# Reading an antibody interface with an SMI1/KNR4 family protein

The target is an SMI1/KNR4 family protein from Bacteroidota: MNMRAKNTRETITRASALPFAETYKPCDTDQLEKFIDRLITSGHGWSDEITDFLTISNGFFYNGIYVYSLGSDETPDFMDMITANLQWDIADRLPGCVMFGRSDEEVYVYNQPENKFQILDLTGWDEYYAFDTMNELLEFVISERI

The binder is an antibody Fv, and its starting chains are: VH: QVQLQESGPGLVKPSETLSLTCTVSGFSDNSKFIHWVRQAPGKGLEWLGVINYAGITDYNTPFTSRLTISVDTSKNQFSLKLSSVTAADTAVYYCARWEQGLLLHWGQGTLVTVSS VL: EIVLTQSPDFQSVTPKEKVTITCRASQSVHGMLHWYQQKPDQSPKLLIKHATTLQSGIPSRFSGSGSGTDFTLTINSLEAEDAATYYCQQTITGPLTFGQGTKLEIK

Here is the predicted structure of the unmutated complex.
């Protein structure tokens, strides 16, 4: 098991033990590739860290924040990543980025041109914080909600 | 099938401590979180708090000074203690299991009356 | 804390009629809004999860709609067994909160 996958599993394991946390059925990599290709063709970015997360938990929720699911038949439409990126017009607003999660006030994006994970303001789309990894971003937003 | 059963005294005197137990049984091996909810006679549902098998808790704000929720994992038993009770604490007390982001499985509830 | 306000508090309804119950949240709960049915002397029973998804085993005459702050539970062609109190509940953030309840009676 590579270090990236181990770190992702540890993050999800810790988070799933918190009150009101919810994890979802892992996604099959074959089905995931189809939806990733649709996102990339539509002008979005992608990180293997997002793939690592979804293959362990296809979607995630904790205390007002969540990670979108991809191609899931068990999560509602408002948790679907493709739907969210279309609804917020991410391909045009943030070329080469993908919105992989959010809270009520913030959006979480992977910025492929700059190779960073960002927390943006939902209203103005200004960067609040940037991280080298998805796990660092998630641990930051989860820790503020404990 | 998952089953939850509340138990405890039906009558508690004012100023004393209400103590209840929720026993969880059935086929589920994923009972990570147990919640407590109460309902005063003729009134609505009030969430009290939650605990996981590791003993991590969260309490509804009005109860933080009086409420203790605990777990005995060897017996699959969850306990609720509410101190300094008054007539306002008279209610049916439920335990419920959190599953897939929802309070999906509920016990039948137990009535606790606070009376002199 | 998120306050959920249901309307109406009480409704007397003729069998076979359509019933609509609303729930308004004090701030957005996105789709993390659920509906429960509670009959006298029984524990609550989940009807609708995530605003619109019918729980397994629940009759198709029940449906839910809405997102954000405004939600609706609909019972198409009310049956006598539907006499109960209905609660909305949010799970977007702790503390978990319920609406005050809507009691339905049969005329």
């Amino acid at each position: 098991m590579n270090m990236r996958a181990k770190n992702t599993r540890e993050t999800i394991t810790r988070a799933s033990a918190l009150p009101f946390a919810e994890t979802y059925k892992p996604c099959d990599t074959d089905q995931l590739e189809k939806f990733i290709d649709r996102l990339i063709t539509s002008g979005h970015g992608w990180s293997d860290e997002i793939t690592d997360f979804l293959t362990i938990s296809n979607g995630f929720f904790y205390n007002g924040i969540y990670v979108y699911s991809l191609g899931s038949d068990e999560t509602p439409d408002f948790m679907d990543m493709i739907t969210a990126n279309l609804q917020w017009d991410i391909a045009d607003r943030l070329p080469g980025c993908v919105m992989f999660g959010r809270s009520d006030e913030e959006v979480y994006v992977y910025n492929q041109p700059e190779n960073k994970f960002q927390i943006l303001d939902l209203t103005g789309w200004d960067e609040y914080y940037a991280f080298d990894t998805m796990n660092e971003l998630l641990e930051f937003v989860i820790s503020e909600r404990i | 099938q998952v089953q939850l059963q509340e138990s405890g005294p039906g009558l508690v005197k004012p100023s004393e401590t209400l103590s209840l137990t929720c026993t969880v049984s059935g086929f589920s091996d994923n009972s990570k979180f147990i919640h407590w909810v109460r309902q005063a006679p003729g009134k609505g549902l009030e969430w009290l708090g939650v605990i996981n098998y590791a003993g991590i808790t969260d309490y509804n704000t009005p109860f933080t000074s009086r409420l203790t929720i605990s777990v005995d994992t060897s017996k699959n038993q969850f306990s609720l203690k509410l101190s300094s009770v008054t007539a306002a604490d008279t209610a049916v007390y439920y335990c419920a299991r959190w599953e897939q982001g929802l309070l999906l499985h509920w016990g039948q509830g137990t009535l606790v009356t606070v009376s002199s | 804390e998120i306050v959920l306000t249901q309307s109406p508090d009480f409704q007397s309804v003729t069998p076979k009629e359509k019933v609509t119950i609303t729930c308004r949240a004090s701030q957005s709960v996105h789709g993390m809004l659920h509906w429960y049915q509670q009959k006298p002397d029984q524990s609550p029973k989940l009807l609708i999860k995530h605003a619109t998804t019918l729980q397994s085993g629940i009759p198709s005459r029940f449906s839910g709609s809405g997102s954000g702050t405004d939600f609706t539970l609909t019972i198409n062609s009310l049956e006598a067994e539907d006499a109960a109190t209905y609660y909305c509940q949010q799970t977007i953030t702790g503390p978990l909160t319920f609406g005050q309840g809507t009691k339905l009676e049969i005329k």

The site is mostly loops. In the starting design, the heavy chain covers target residues A17 to E22, with target F20 surrounded by heavy H35, W47, V50, D58 and W98, plus light L96. The light chain also meets an aromatic patch made of target F61, Y66 and F78, and the neighboring loop at target N63 and G64.

The structures and outcomes here all come from computation, so they are plausible predictions that no measurement has checked. Binder residues are labeled heavy or light and numbered sequentially along each chain. Each mutant is compared with the parent sequence, meaning the best design up to that point.

## The light chain and the aromatic patch

Following light I92N, predicted affinity for the target increases over the starting design. In CDR-L3, the isoleucine rests against target F61 and shares a backbone hydrogen bond with target G64. Asparagine keeps the F61 contact but drops that bond, and a bond from the heavy G101 backbone to target E22 goes too. These contacts do not explain the gain. The mutant becomes the parent sequence.

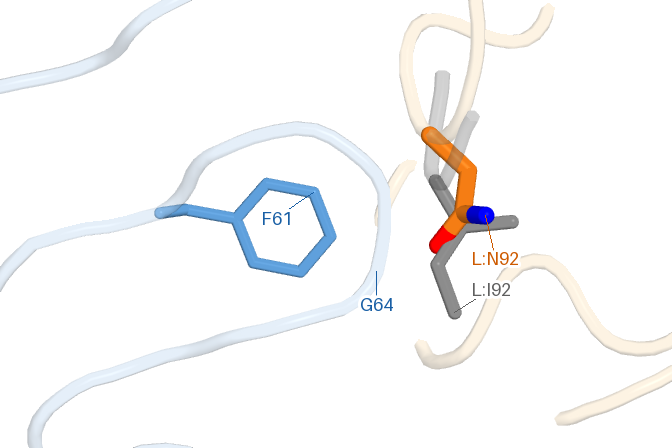
Light I92N beside target F61 and G64, with the old side chain in gray, the new one in orange and target residues in blue. Throughout, dashed lines are the polar contacts of just the one model drawn; some don't hold up in repeat predictions, and the text doesn't count them.

The modeled affinity conferred by light G31K trails that of the parent sequence. This CDR-L1 glycine only grazes target F78, and the lysine mutant cannot be placed reliably, so the cause of the loss is unclear. Glycine stays.

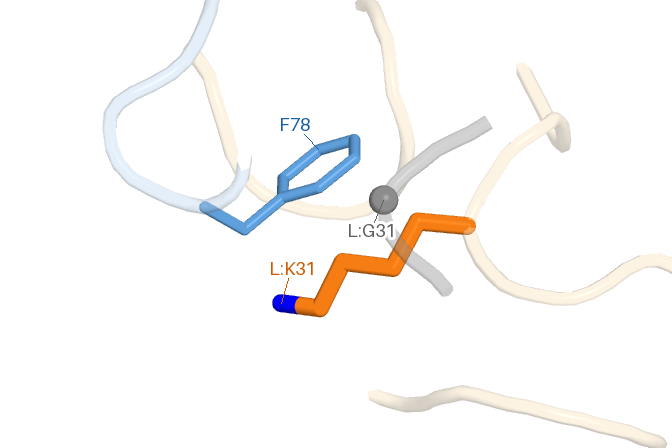
Light G31K next to target F78.

Light T91S is predicted to make binding stronger. The CDR-L3 threonine brushes target F61, while serine makes similarly faint contact with target E22. Shedding a methyl group while keeping the hydroxyl may let the loop settle more comfortably, though such marginal contacts offer little evidence. The change is carried forward.

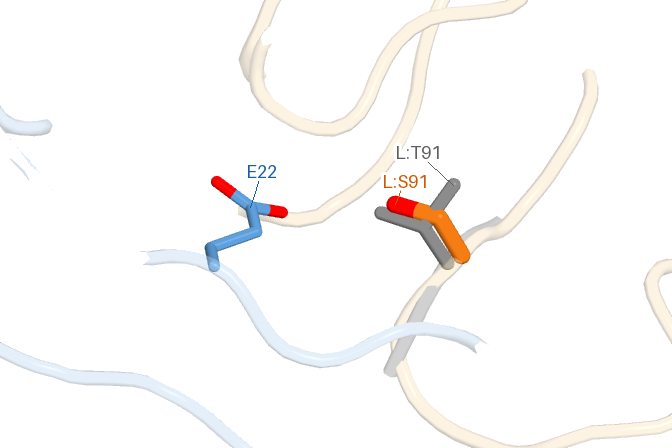
Light T91S with target E22.

With light T93N in place, the binder appears to match the parent sequence in computed affinity. The CDR-L3 threonine hydrogen-bonds to target N63, whereas asparagine simply lies against it. That suggests this particular bond is replaceable. With nothing gained, threonine is retained.

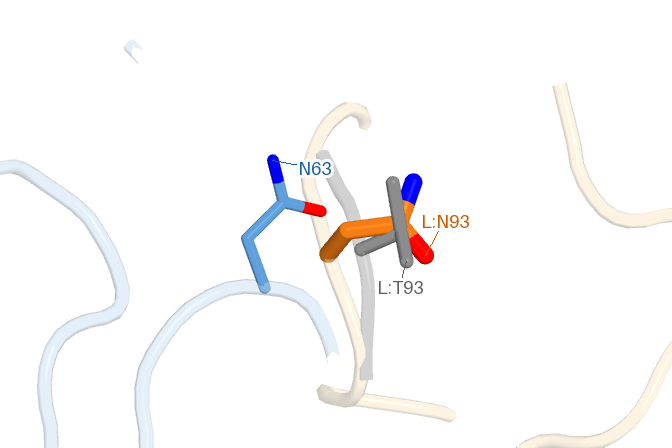
Light T93N alongside target N63.

For the light M32L mutant, we'd expect binding to be much weaker than the parent sequence's. From CDR-L1, methionine reaches target E22, F61 and F78. Leucine still touches both rings but loses E22, and two hydrogen bonds disappear: light H50 to target E22, and light T93 to target N63. Both side chains are hydrophobic, so the difference probably lies in shape, with branched leucine unable to follow methionine's longer, flexible path. Methionine stays.

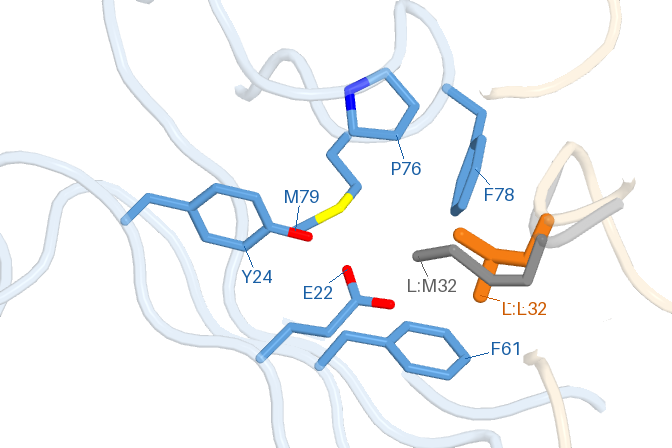
Light M32L among target E22, F61, F78 and their neighbors.

## The heavy chain along target A17 to F20

Heavy F33L is flagged for a possible large loss of predicted affinity. The CDR-H1 phenylalanine lies across target A17, L18 and P19. No dependable structure emerges for leucine, but a reasonable inference is that it cannot cover this stretch as a broad, flat ring does. The change is dropped.

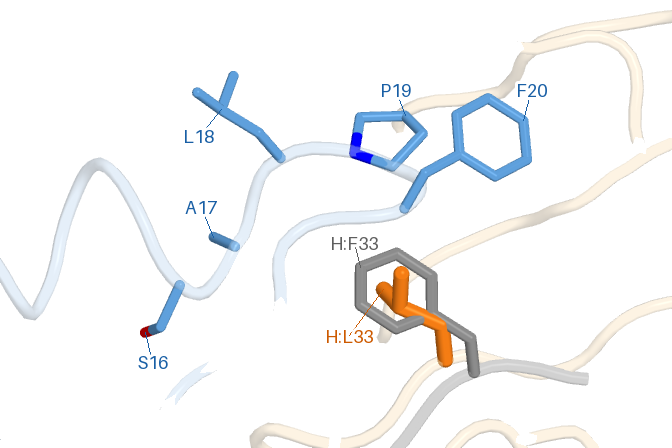
Heavy F33L by the target stretch from S16 to F20.

After heavy H35I, computed affinity decreases relative to the parent sequence. This CDR-H1 histidine helps enclose target F20, while isoleucine finds no lasting contact with the target.

The effects spread. Heavy N52, Q100 and G101 gain hydrogen bonds to target A17, T23 and E22, respectively, while light M32 and H50 let go of target E22 and light T93 loses its bond to target N63. The new bonds apparently do not make up for those losses and the less complete enclosure of F20. Histidine is kept.

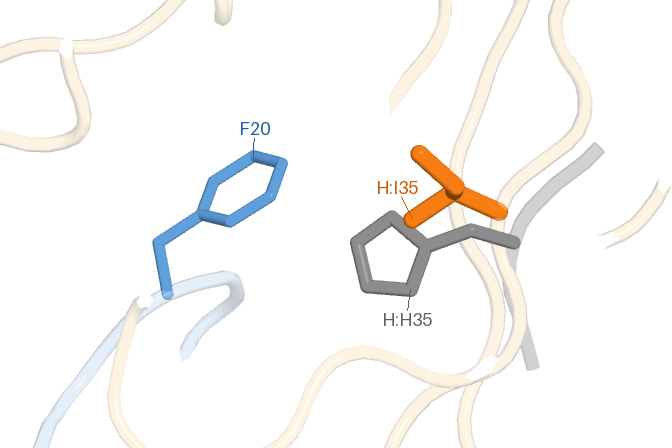
Heavy H35I near target F20.

## CDR-L3 between target F20 and F61

The expected affinity of light N92D/G94A falls far behind that of the parent sequence. Beforehand, light N92 contacts target F61 and light G94 just reaches target F20; afterward, neither position is modeled with confidence. One change adds a negative charge and the other a methyl group, and this mutant cannot tell us how they share the cost. Neither is carried forward.

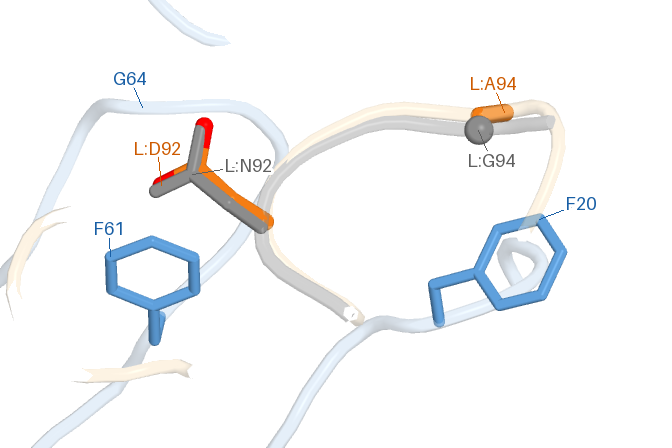
Light N92D/G94A with target F20, F61 and G64.

## CDR-H3 around target E22

Heavy G101H makes predicted binding much weaker. Glycine hardly meets target E22. Histidine hydrogen-bonds to it and to the target T23 backbone, and presses against target E22 and Y24. The added contacts look attractive and do not account for the result. Perhaps a rigid, polar ring costs more to fit and strip of water than its bonds repay. The parent sequence is unchanged.

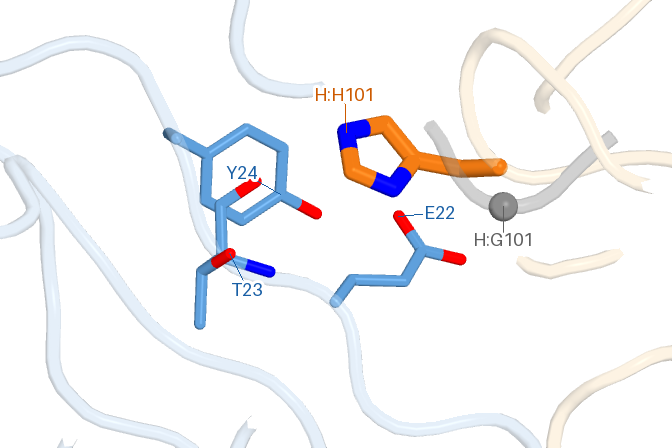
Heavy G101H with target E22, T23 and Y24.

With heavy G101M in place, the binder is predicted to outbind the parent sequence. Where glycine offers almost nothing, methionine extends along target E22 to F61, P76 and M79. A flexible, nonpolar chain seems well suited to this largely hydrophobic surface, which histidine does not engage in the same way.

Elsewhere, heavy W98 gains a hydrogen bond to target E22 as light M32 and H50 lose their contacts with it. Heavy N52 bonds to the target A17 backbone, and light H30 trades target F78 for R102. Heavy M101 joins the parent sequence.

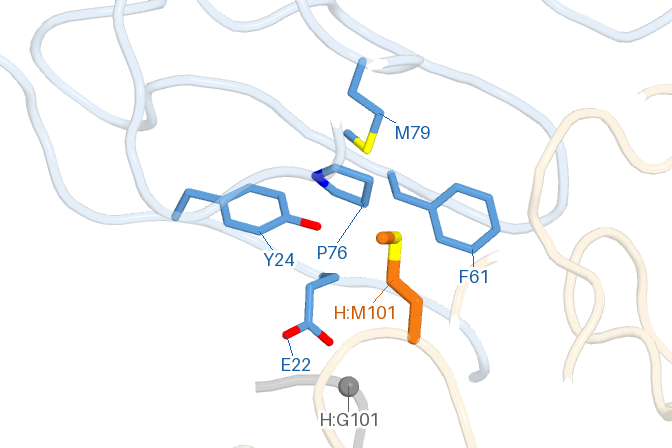
Heavy G101M amid target E22, Y24, F61, P76 and M79.

For heavy M101P, we'd expect weaker binding than the new parent sequence's. Proline touches only target E22, giving up F61, P76 and M79, and the binder shifts on the target. Heavy Q100 and light H30 pick up contacts, but heavy N52 and W98 lose their hydrogen bonds to target A17 and E22, and heavy D58 leaves target P19. Proline's short reach and constrained backbone could both contribute. Methionine remains.

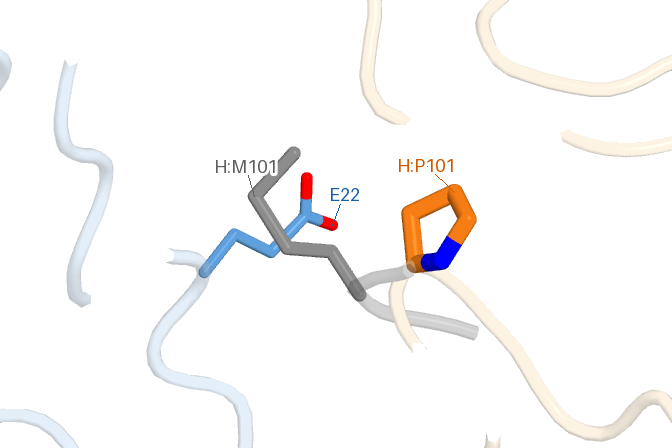
Heavy M101P near target E22, with the old binder laid onto the new pose.

## The light chain near target F78, F20 and N63

Light G31K/G94S registers as possibly neutral for predicted affinity. Lysine turns light G31's glancing contact with target F78 into real packing, and light H30 also gains contact with that ring. Serine preserves light G94's backbone hydrogen bond to target N63 and adds contact with target F20. Light G31K alone is unfavorable in an earlier parent sequence, so either compensation or the changed surroundings could be at work. The pair is not adopted.

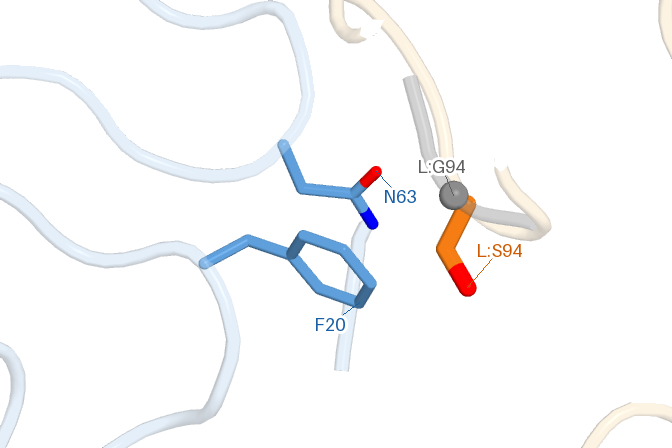
The light G94S change with target F20 and N63.

Following light G94A alone, modeled affinity drops sharply from that of the parent sequence. Alanine keeps the backbone bond to target N63 and adds contact with target F20, just as serine does, so the contacts leave the loss unexplained. Glycine's backbone freedom may matter, but the tolerated serine-containing pair argues against a strict need for it. Glycine stays.

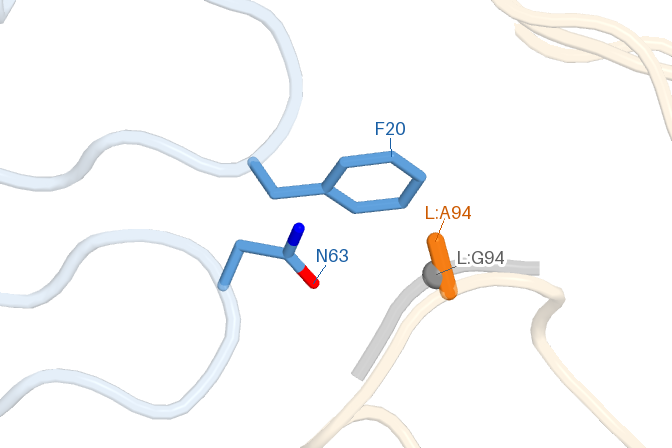
Light G94A beside target F20 and N63.

The predicted affinity conferred by light G94Y trails the parent sequence's by a wide margin. The model cannot settle on a placement for tyrosine, leaving the fate of the backbone bond to target N63 unknown. A bulky ring may be hard to house so close to target F20. This change is also set aside.

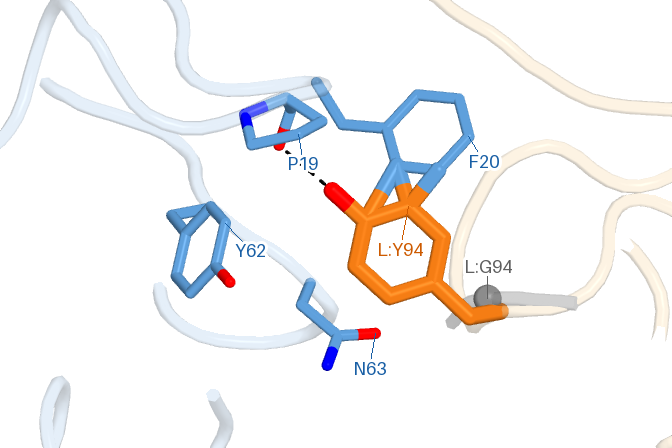
Light G94Y with target P19, F20, Y62 and N63.

## The flanks at target A17 and Y66

Heavy N52Y is computed to make binding much weaker. The CDR-H2 asparagine hydrogen-bonds to the backbone of target A17, and the tyrosine mutant has no reliable bound arrangement. A position this close to the target's main chain plausibly lacks room for a large ring. The parent sequence stands.

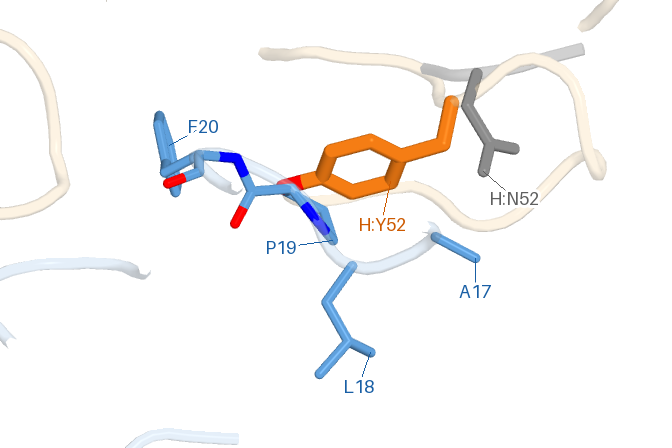
Heavy N52Y by target A17 to F20, with the mutant laid onto the earlier design's pose.

With heavy N52S/light H30I in place, the binder is expected to outbind the parent sequence by a large margin. Serine gives up asparagine's hydrogen bond and only skims target A17. In CDR-L1, histidine contacts target Y66, R102 and D104; isoleucine keeps the first two and exchanges D104 for F78. Heavy F33 also gains contact with target A21, and the heavy M101 backbone bonds to target E22.

A hydrophobic side chain against the target's aromatic rings is an appealing explanation, but a smaller residue at heavy 52 could also help the binder seat itself. Neither change is tested alone, so the credit belongs to the pair, and both are carried forward.

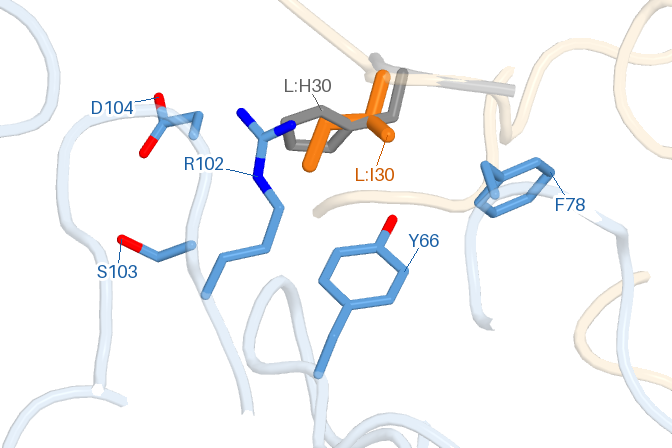
The light H30I change among target Y66, F78, R102, S103 and D104.

For light N92H, we'd expect binding on par with the parent sequence's. In this background, the asparagine has a backbone hydrogen bond with target G64 and also bonds to target Y66. Histidine retains both and adds packing against the same residues, without evident benefit. Either polar side chain seems able to do the job, and asparagine is kept.

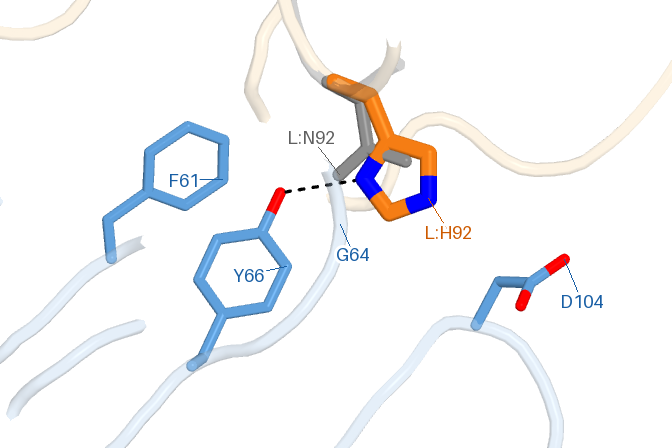
Light N92H with target F61, G64, Y66 and D104.

## The interface as a whole

The best design overall combines heavy N52S/G101M with light H30I/T91S/I92N. Its predicted binding is far stronger than the starting design's, and its interface is modeled with confidence.

Its sequence is: VH: QVQLQESGPGLVKPSETLSLTCTVSGFSDNSKFIHWVRQAPGKGLEWLGVISYAGITDYNTPFTSRLTISVDTSKNQFSLKLSSVTAADTAVYYCARWEQMLLLHWGQGTLVTVSS VL: EIVLTQSPDFQSVTPKEKVTITCRASQSVIGMLHWYQQKPDQSPKLLIKHATTLQSGIPSRFSGSGSGTDFTLTINSLEAEDAATYYCQQSNTGPLTFGQGTKLEIK

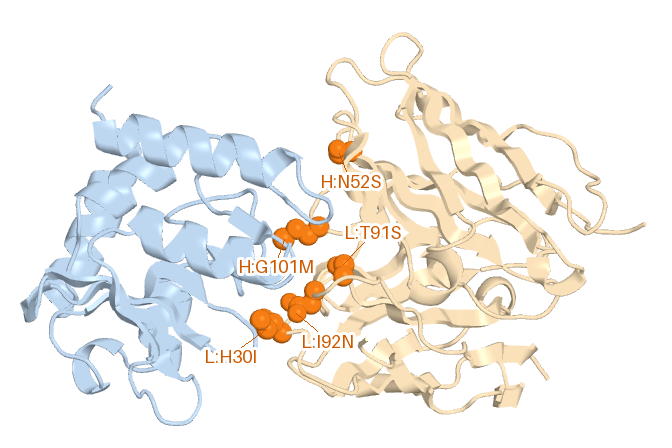
The final complex, with the target in pale blue, the binder in pale orange and side chains that differ from the start as orange spheres.

Along target A17 to A21, the predictions favor broad ring contacts: phenylalanine at heavy 33 over the stretch, and histidine at heavy 35 against target F20. Heavy W47, V50, D58 and W98 and light L96 complete that enclosure, though no mutant probes them.

Around target F61, P76, F78 and M79, they favor long, flexible, nonpolar side chains, with methionine at both heavy 101 and light 32. On the flanks, they favor hydrophobic isoleucine at light 30 together with small serine at heavy 52. In CDR-L3, the preferred choices are serine at light 91, asparagine or histidine at light 92 to meet target G64 and Y66, and glycine as the safest residue at light 94.

The predictions argue against leucine at heavy 33 or light 32, isoleucine at heavy 35, histidine or proline at heavy 101, tyrosine at heavy 52, and alanine or tyrosine at light 94. Lysine at light 31 shows no advantage. Extra contacts alone are a poor guide on this target, where predicted binding seems to depend more on whether a side chain's shape and flexibility suit the space.